Engineer: The target is protein-S-isoprenylcysteine methyltransferase.

Target sequence: MPERPMRLLETRIPPPLVMLLCGLLGLGISRWLPAAELPTPWWAAAAVMAAGLVMNLLPKLAFQRAGTTVNPLRPASSTALITTGVYRHTRNPMYLGQAAFLLGGMLYLQNLPALAVVPMFVLYITRFQIHPEERVLGERFGARYTAFRQQVRRWL

Starting minibinder: MQQMGMFIEMLKDSKDPKDQKAVKDLRKIVKKEKKEYGKIMKDFQKIMRKIIKKFEKMGGKMKGIVKALKLFHLIFTMMMEAWMAL

Structure prediction before any mutation:
């Protein structure tokens, strides 16, 4: 339905900033709807945030290591093109890490309605960051990218 | 950009003209996005520094808040730099 006007929003806002804005919205929600509590221990929230941060940083480290030490001689294999490391589990490990970091932050607020910003983040990133990227890669690589999509999920 | 960065890195040494053209196109797209995001992130970092400095000048009661803001700013900067490095 919304096509041309919504394309103006594609890749305009950096994803870490979208995560921050969603977090601020969650904070606002926790202030407006404080009675709906979700008692979570602080260490569980911290653990989820730490996992998110680690997941966010892994793709950078994987690329650096692949360029220096790992033998990439088998990237031409049709099925092995992209199955190394974190890309085995998700096509978008950095965005998944950001979603997890946001989730941990919202769990720290101990406010059930604030958790709604996590799906909002996921939907926004899917529409305005992931879909445009999938479109470009599908256009450039065809069946090669289609095979990758069949092996690895967008999120999980 | 994550998947584009991965495909660029995997195909950068390919001799196939089709792969070479695709990598060139992807590099152009990634460069444009990094430039646009860099402008926005630079302005955001400037705003964050101003906010932190303002709370630092308010003194004693704000020390806990300043420490939290500095940690958040560091983490956010790390996420931004990792994302921009792809």
């Amino acid at each position: 339905m919304p096509e041309r006007p919504m394309r103006l929003l594609e890749t305009r806002i950096p994803p870490p900033l979208v995560m921050l804005l969603c977090g601020l919205l969650g904070l606002g929600i926790s202030r407006w709807l404080p009675a709906a509590e979700l008692p979570t221990p602080w260490w569980a929230a911290a653990a989820v945030m730490a996992a998110g941060l680690v997941m966010n940083l892994l793709p950078k480290l994987a690329f650096q290591r692949a360029g220096t030490t790992v033998n990439p001689l088998r990237p031409a294999s049709s099925t092995a093109l992209i199955t190394t490391g974190v890309y085995r589990h998700t096509r978008n490990p950095m965005y998944l890490g950001q979603a997890a970091f946001l989730l941990g932050g919202m769990l720290y607020l101990q406010n059930l309605p604030a958790l709604a910003v996590v799906p909002m983040f996921v939907l926004y990133i899917t529409r305005f960051q992931i879909h445009p990227e999938e479109r470009v890669l599908g256009e450039r690589f065809g069946a090669r990218y289609t095979a990758f999509r069949q092996q690895v999920r967008r999120w999980l | 950009m994550q998947q584009m960065g991965m495909f660029i890195e995997m195909l950068k040494d390919s001799k196939d003209p089709k792969d070479q053209k695709a990598v060139k196109d992807l590099r152009k797209i990634v460069k444009k996005e990094k430039k646009e995001y860099g402008k926005i992130m630079k302005d955001f970092q400037k705003i964050m520094r101003k906010i932190i400095k303002k709370f630092e000048k308010m003194g004693g009661k704000m020390k806990g808040i300043v420490k939290a803001l500095k940690l958040f700013h560091l983490i956010f900067t790390m996420m931004m730099e990792a994302w921009m490095a792809l």

Analyst: All structures and binding outcomes here are computed rather than measured.

Engineer: What's the binding outcome of Asp25Glu in the binder's second helix?

Analyst: No meaningful shift is predicted. Either acid forms a salt bridge with target Arg140, so the extra length seems to add nothing. The starting design remains our template.

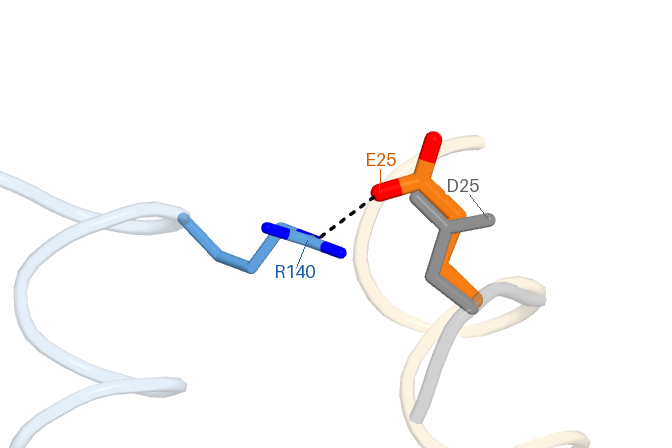
Asp25Glu beside target Arg140, with the old side chain gray, the new one orange and the target residue blue. These views use one predicted model apiece and draw its polar contacts as dashes; a bond that most other predictions lack is treated as absent in the text.

Engineer: Does Leu11Val/Ala22Tyr reduce binding?

Analyst: No, predicted binding holds. Val11 in the first helix keeps leucine's contact with target Phe141, while Tyr22 in the second reaches target Arg140 as well as Phe141. Neither change is kept.

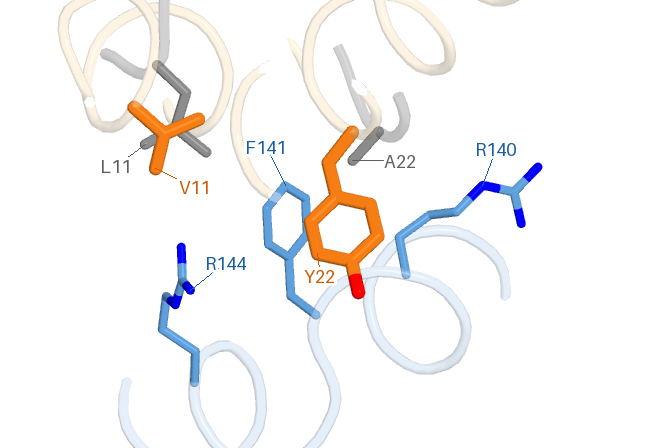
Leu11Val/Ala22Tyr with target Arg140, Phe141 and Arg144.

Engineer: Should Met1Gln go into the affinity-maturation round?

Analyst: Yes; it is predicted to boost binding, and this variant becomes the template. Both residues, at the binder's N-terminus, hydrogen-bond through their backbone to target Glu133. Binder Gln2 gains packing against target Tyr87, but other contacts disappear, leaving no clear explanation.

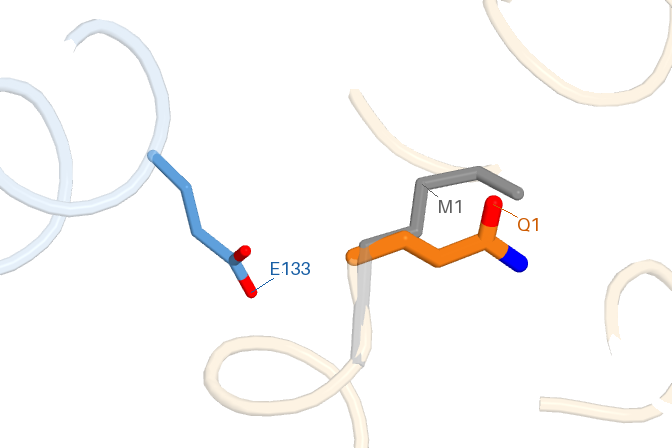
Met1Gln beside target Glu133.

Engineer: What does Phe44Leu do to binding?

Analyst: Little, in the model. This second-helix position keeps target Leu17 but loses Leu20, suggesting that a smaller hydrophobic side chain suffices. The template keeps phenylalanine.

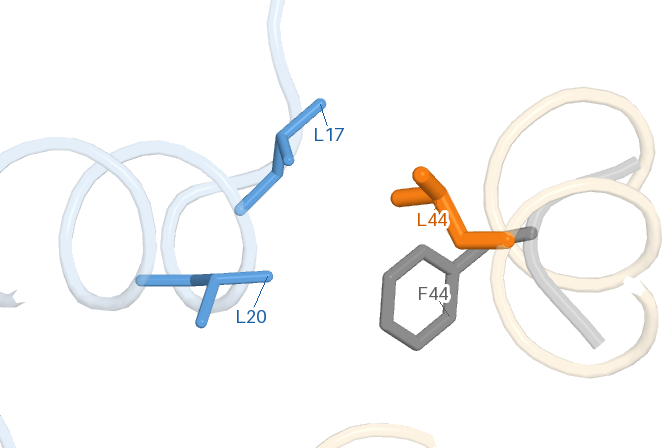
Phe44Leu with target Leu17 and Leu20.

Engineer: Does Met6Tyr weaken binding?

Analyst: No, it is expected to hold. In the first helix, tyrosine lies against target Tyr87 and Phe148 as methionine does, trading Ile82 for Thr83. Either seems able to cover this largely nonpolar patch, and Met6 stays.

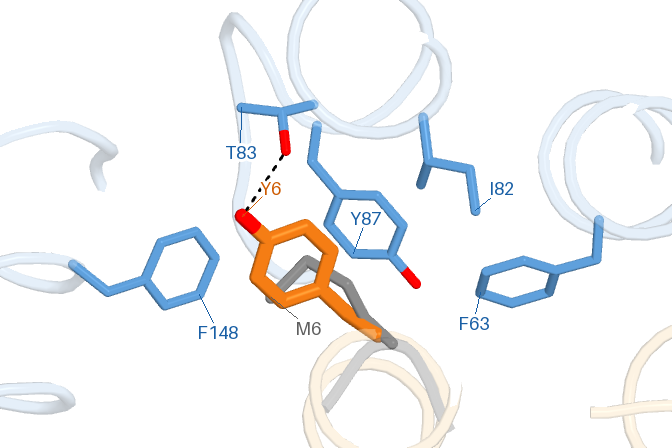
Met6Tyr with target Phe63, Ile82, Thr83, Tyr87 and Phe148.

Engineer: Should Leu11Tyr/Phe72Ile go forward?

Analyst: Yes; modelled binding improves, and both join the template. Tyr11 keeps target Phe141 and adds Arg144, plausibly because aromatic rings sit well against arginine. In the third helix, Ile72 meets target Leu20, whereas Phe72 has no consistent partner in the preceding template. Either change could be responsible.

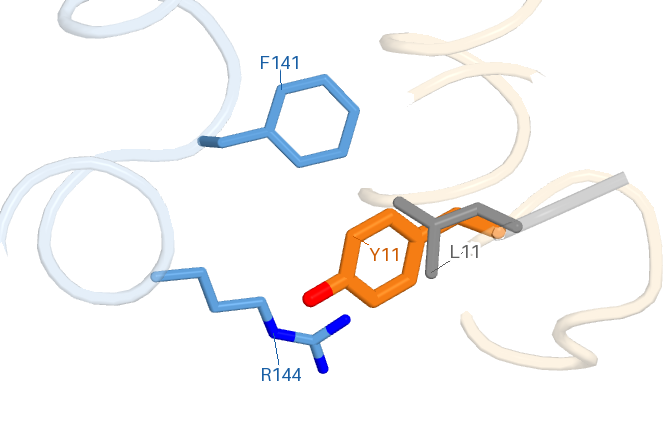
Leu11Tyr with target Phe141 and Arg144.

Engineer: What's the outcome of Leu86Tyr?

Analyst: A predicted reduction in binding, so Leu86 stays. This C-terminal leucine nestles against target Pro59, Phe63 and Met94. Tyrosine loses Pro59 and gains a hydrogen bond to target Tyr87, which may not repay the cost of accommodating a larger, more polar group.

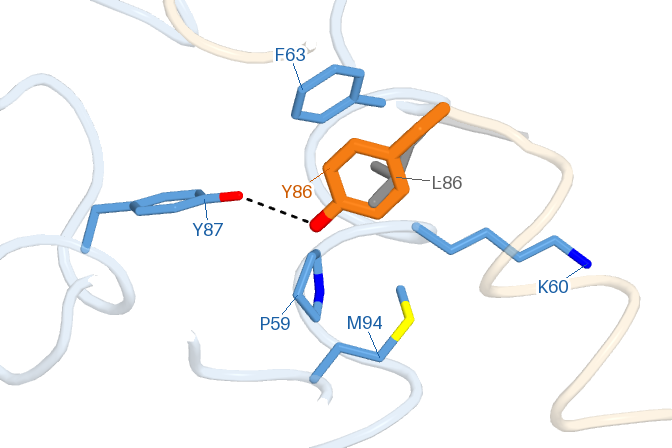
Leu86Tyr with target Pro59, Lys60, Phe63, Tyr87 and Met94.

Engineer: Does Met80Leu reduce binding?

Analyst: Yes, the prediction is weaker, so Met80 stays. From the third helix, methionine rests on target Pro14 and Pro16, which the shorter, branched leucine only grazes. Reach may matter, although the Phe44Leu variant loses those same contacts without a clear penalty.

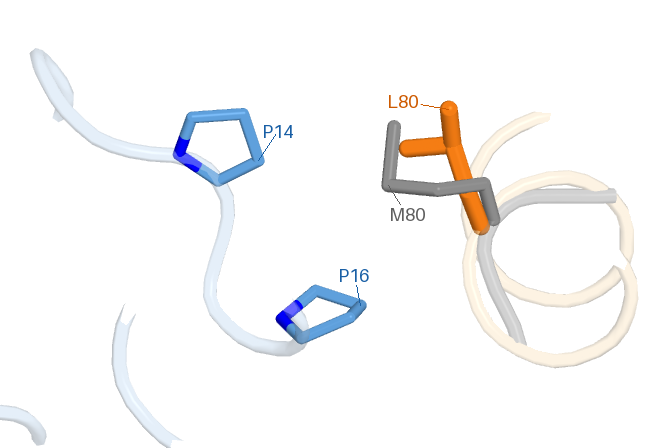
Met80Leu with target Pro14 and Pro16.

Engineer: Does Met4Ile/Met6Glu belong in affinity maturation?

Analyst: No; the pair is predicted to undermine binding. Ile4 preserves the first helix's contacts with target Glu133 and Leu137. Glu6, however, loses target Ile82 and Tyr87 and only brushes Phe148. A charge on that nonpolar patch is the likelier cause, though no variant isolates it.

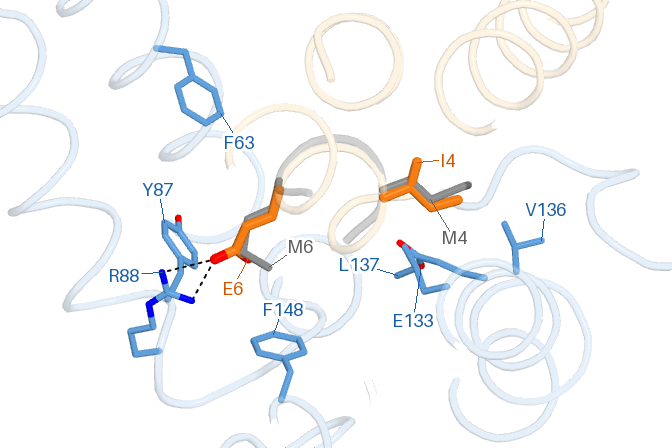
Met4Ile/Met6Glu with target residues including Tyr87, Glu133, Leu137 and Phe148.

Engineer: What's the outcome of Asp25Glu on the current template?

Analyst: No meaningful shift in computed binding. Both acids lie against target Arg140 and pair with its charge, so length again seems unimportant. Asp25 remains.

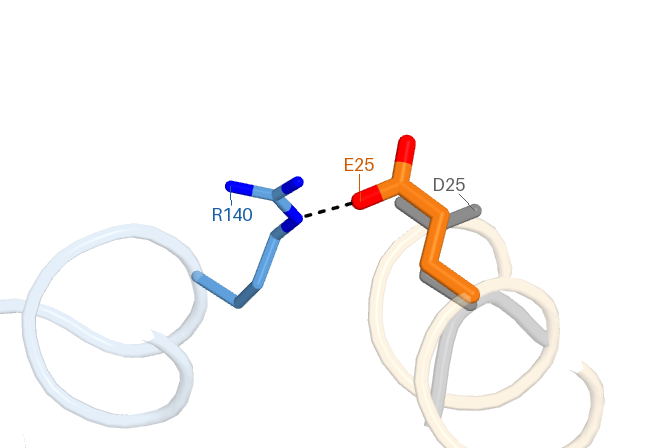
Asp25Glu beside target Arg140.

Engineer: Does Glu33Thr weaken binding?

Analyst: No, modelled binding holds. Glu33 in the second helix only skims target Thr11, and threonine finds no lasting partner, so there is apparently little to lose. The template is unchanged.

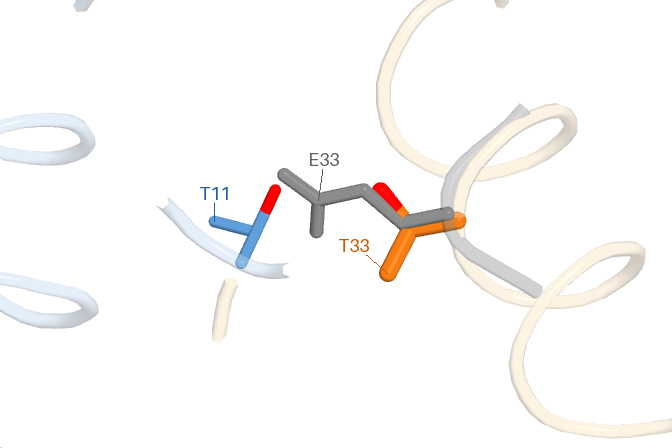
Glu33Thr near target Thr11.

Engineer: Should Glu33His go forward?

Analyst: It's optional; predicted binding seems unaffected. Histidine turns the glancing contact with target Thr11 into packing and a hydrogen bond, which may merely replace one with water. The template retains Glu33.

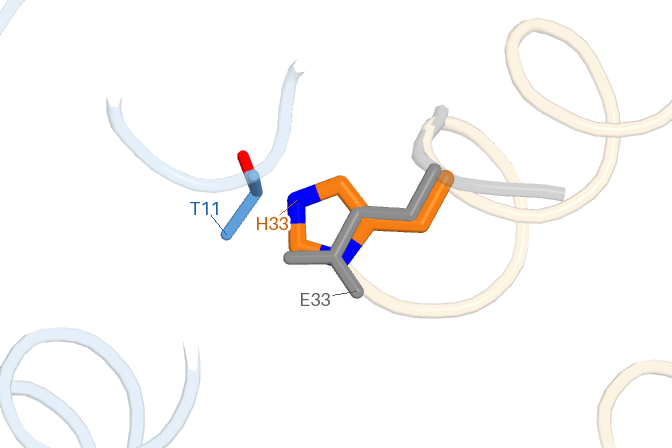
Glu33His near target Thr11.

Engineer: What's the binding outcome of Gln2Tyr/Phe76Val?

Analyst: A predicted improvement, making this the template. Early in the first helix, Gln2 hydrogen-bonds with target Tyr87, Met94 and Glu133. Tyr2 gives up those bonds to settle against target Pro59, Phe63, Arg91 and Pro93, a plausible home for a ring. In the third helix, the smaller Val76 keeps target Pro16 and Leu20 but loses Leu17. The credit belongs to the pair.

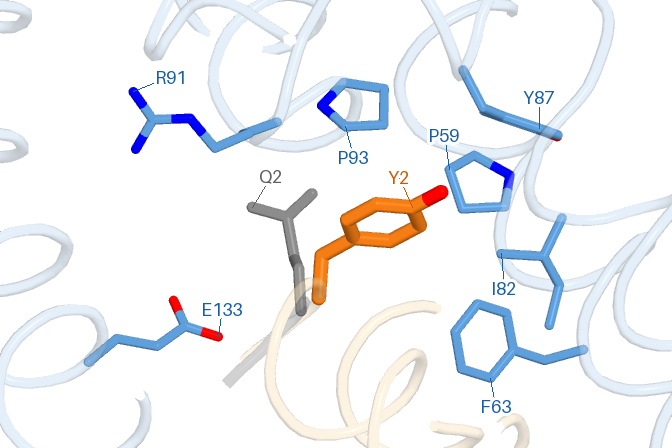
Gln2Tyr with target residues including Pro59, Phe63, Arg91 and Pro93.

Engineer: Does Glu9Asp/Leu26Lys reduce binding?

Analyst: Yes, predicted binding falls sharply, and the template stands. In the first helix, the shorter Asp9 keeps target Phe63 but loses Ile82. In the second, Leu26 sits against target Leu137 and Phe141, while lysine makes no stable contact. Putting a charge at that hydrophobic site probably hurts, though both changes may contribute.

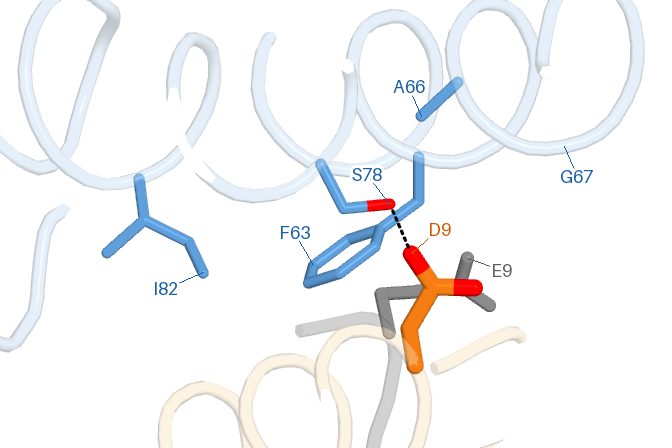
Glu9Asp with target Phe63, Ala66, Gly67, Ser78 and Ile82.

Engineer: Should Tyr2Leu/Glu9Gln enter affinity maturation?

Analyst: It's optional; computed binding is similar, so the template stays. Leu2 leaves the tyrosine's site for target Asn92, Met94 and Tyr95, restoring backbone hydrogen bonds to Tyr87 and Glu133. Position 2 thus seems to have alternative ways to fit. Gln9 keeps target Phe63 and loses Ile82, as Asp9 does, which points toward Lys26 in the previous variant without proving it.

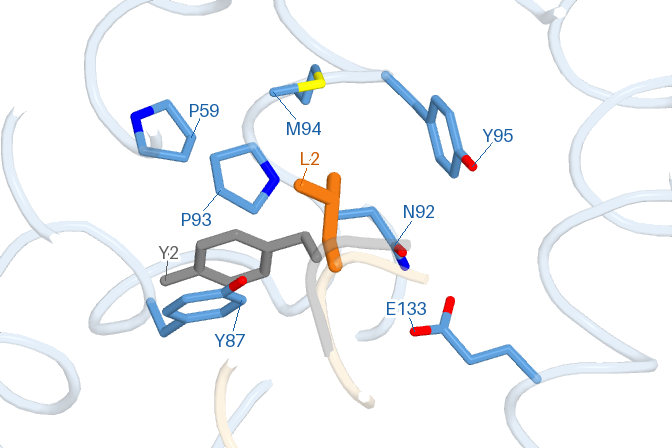
Tyr2Leu with target residues including Tyr87, Asn92, Met94, Tyr95 and Glu133.

Engineer: What does Met79Leu/Leu86Met do to binding?

Analyst: No real shift is predicted. In the third helix, Leu79 keeps target Pro16, Met19 and Asn56 but loses Gln98 and Phe101. The flexible Met86 adds target Pro59 to Phe63 and Met94. The effects could be small or could cancel, and neither change is kept.

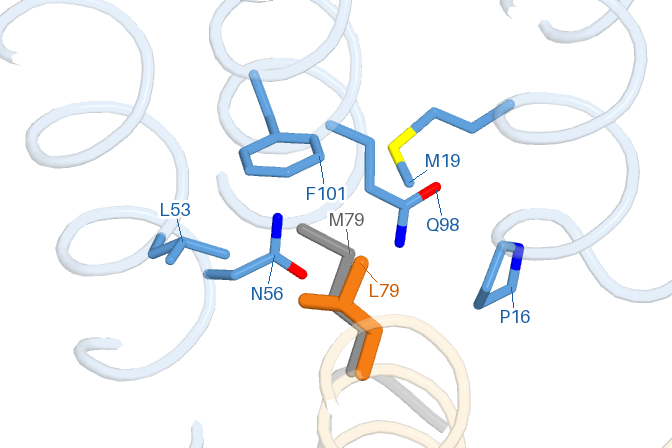
Met79Leu with target Pro16, Met19, Leu53, Asn56, Gln98 and Phe101.

Engineer: Which design is best overall?

Analyst: The template carrying Met1Gln/Gln2Tyr/Leu11Tyr/Phe72Ile/Phe76Val. Its predicted binding is far better than the starting design's, and its interface is modelled with confidence.

Final sequence: QYQMGMFIEMYKDSKDPKDQKAVKDLRKIVKKEKKEYGKIMKDFQKIMRKIIKKFEKMGGKMKGIVKALKLIHLIVTMMMEAWMAL

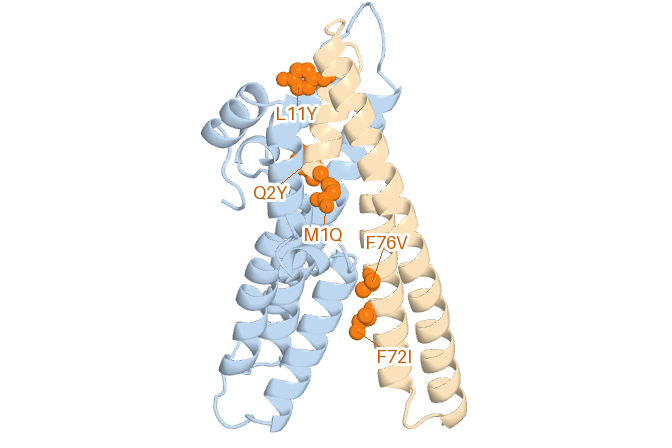
The final complex, with the target pale blue, the binder pale orange and side chains that differ from the start as orange spheres.

Engineer: What does this target want from a binder?

Analyst: The predictions favor hydrophobic coverage from all three helices. Binder Met4, Phe7 and Leu26 gather around target Leu137, with the latter two also meeting Phe141. Binder position 6 takes methionine or tyrosine against target Phe148. Binder Val76, Met79 and Met80 surround target Pro16, with methionine preferred over leucine at 80, while Leu86 covers target Phe63 and Met94.

Polar contacts frame that packing. Binder Gln3 hydrogen-bonds to target Asn92 and Tyr145, binder Tyr37 to target Thr11 and Gln129, and the binder's acids at 19 and 25 pair with target Arg144 and Arg140.

In the binder, the predictions also favor glutamine at 1, Tyr11 together with Ile72, and Tyr2 together with Val76. They tolerate either acid at 25, varied polar residues at 33 and leucine at 44. They argue against tyrosine at 86 and, on the evidence of paired changes, against charges at 6 and especially 26.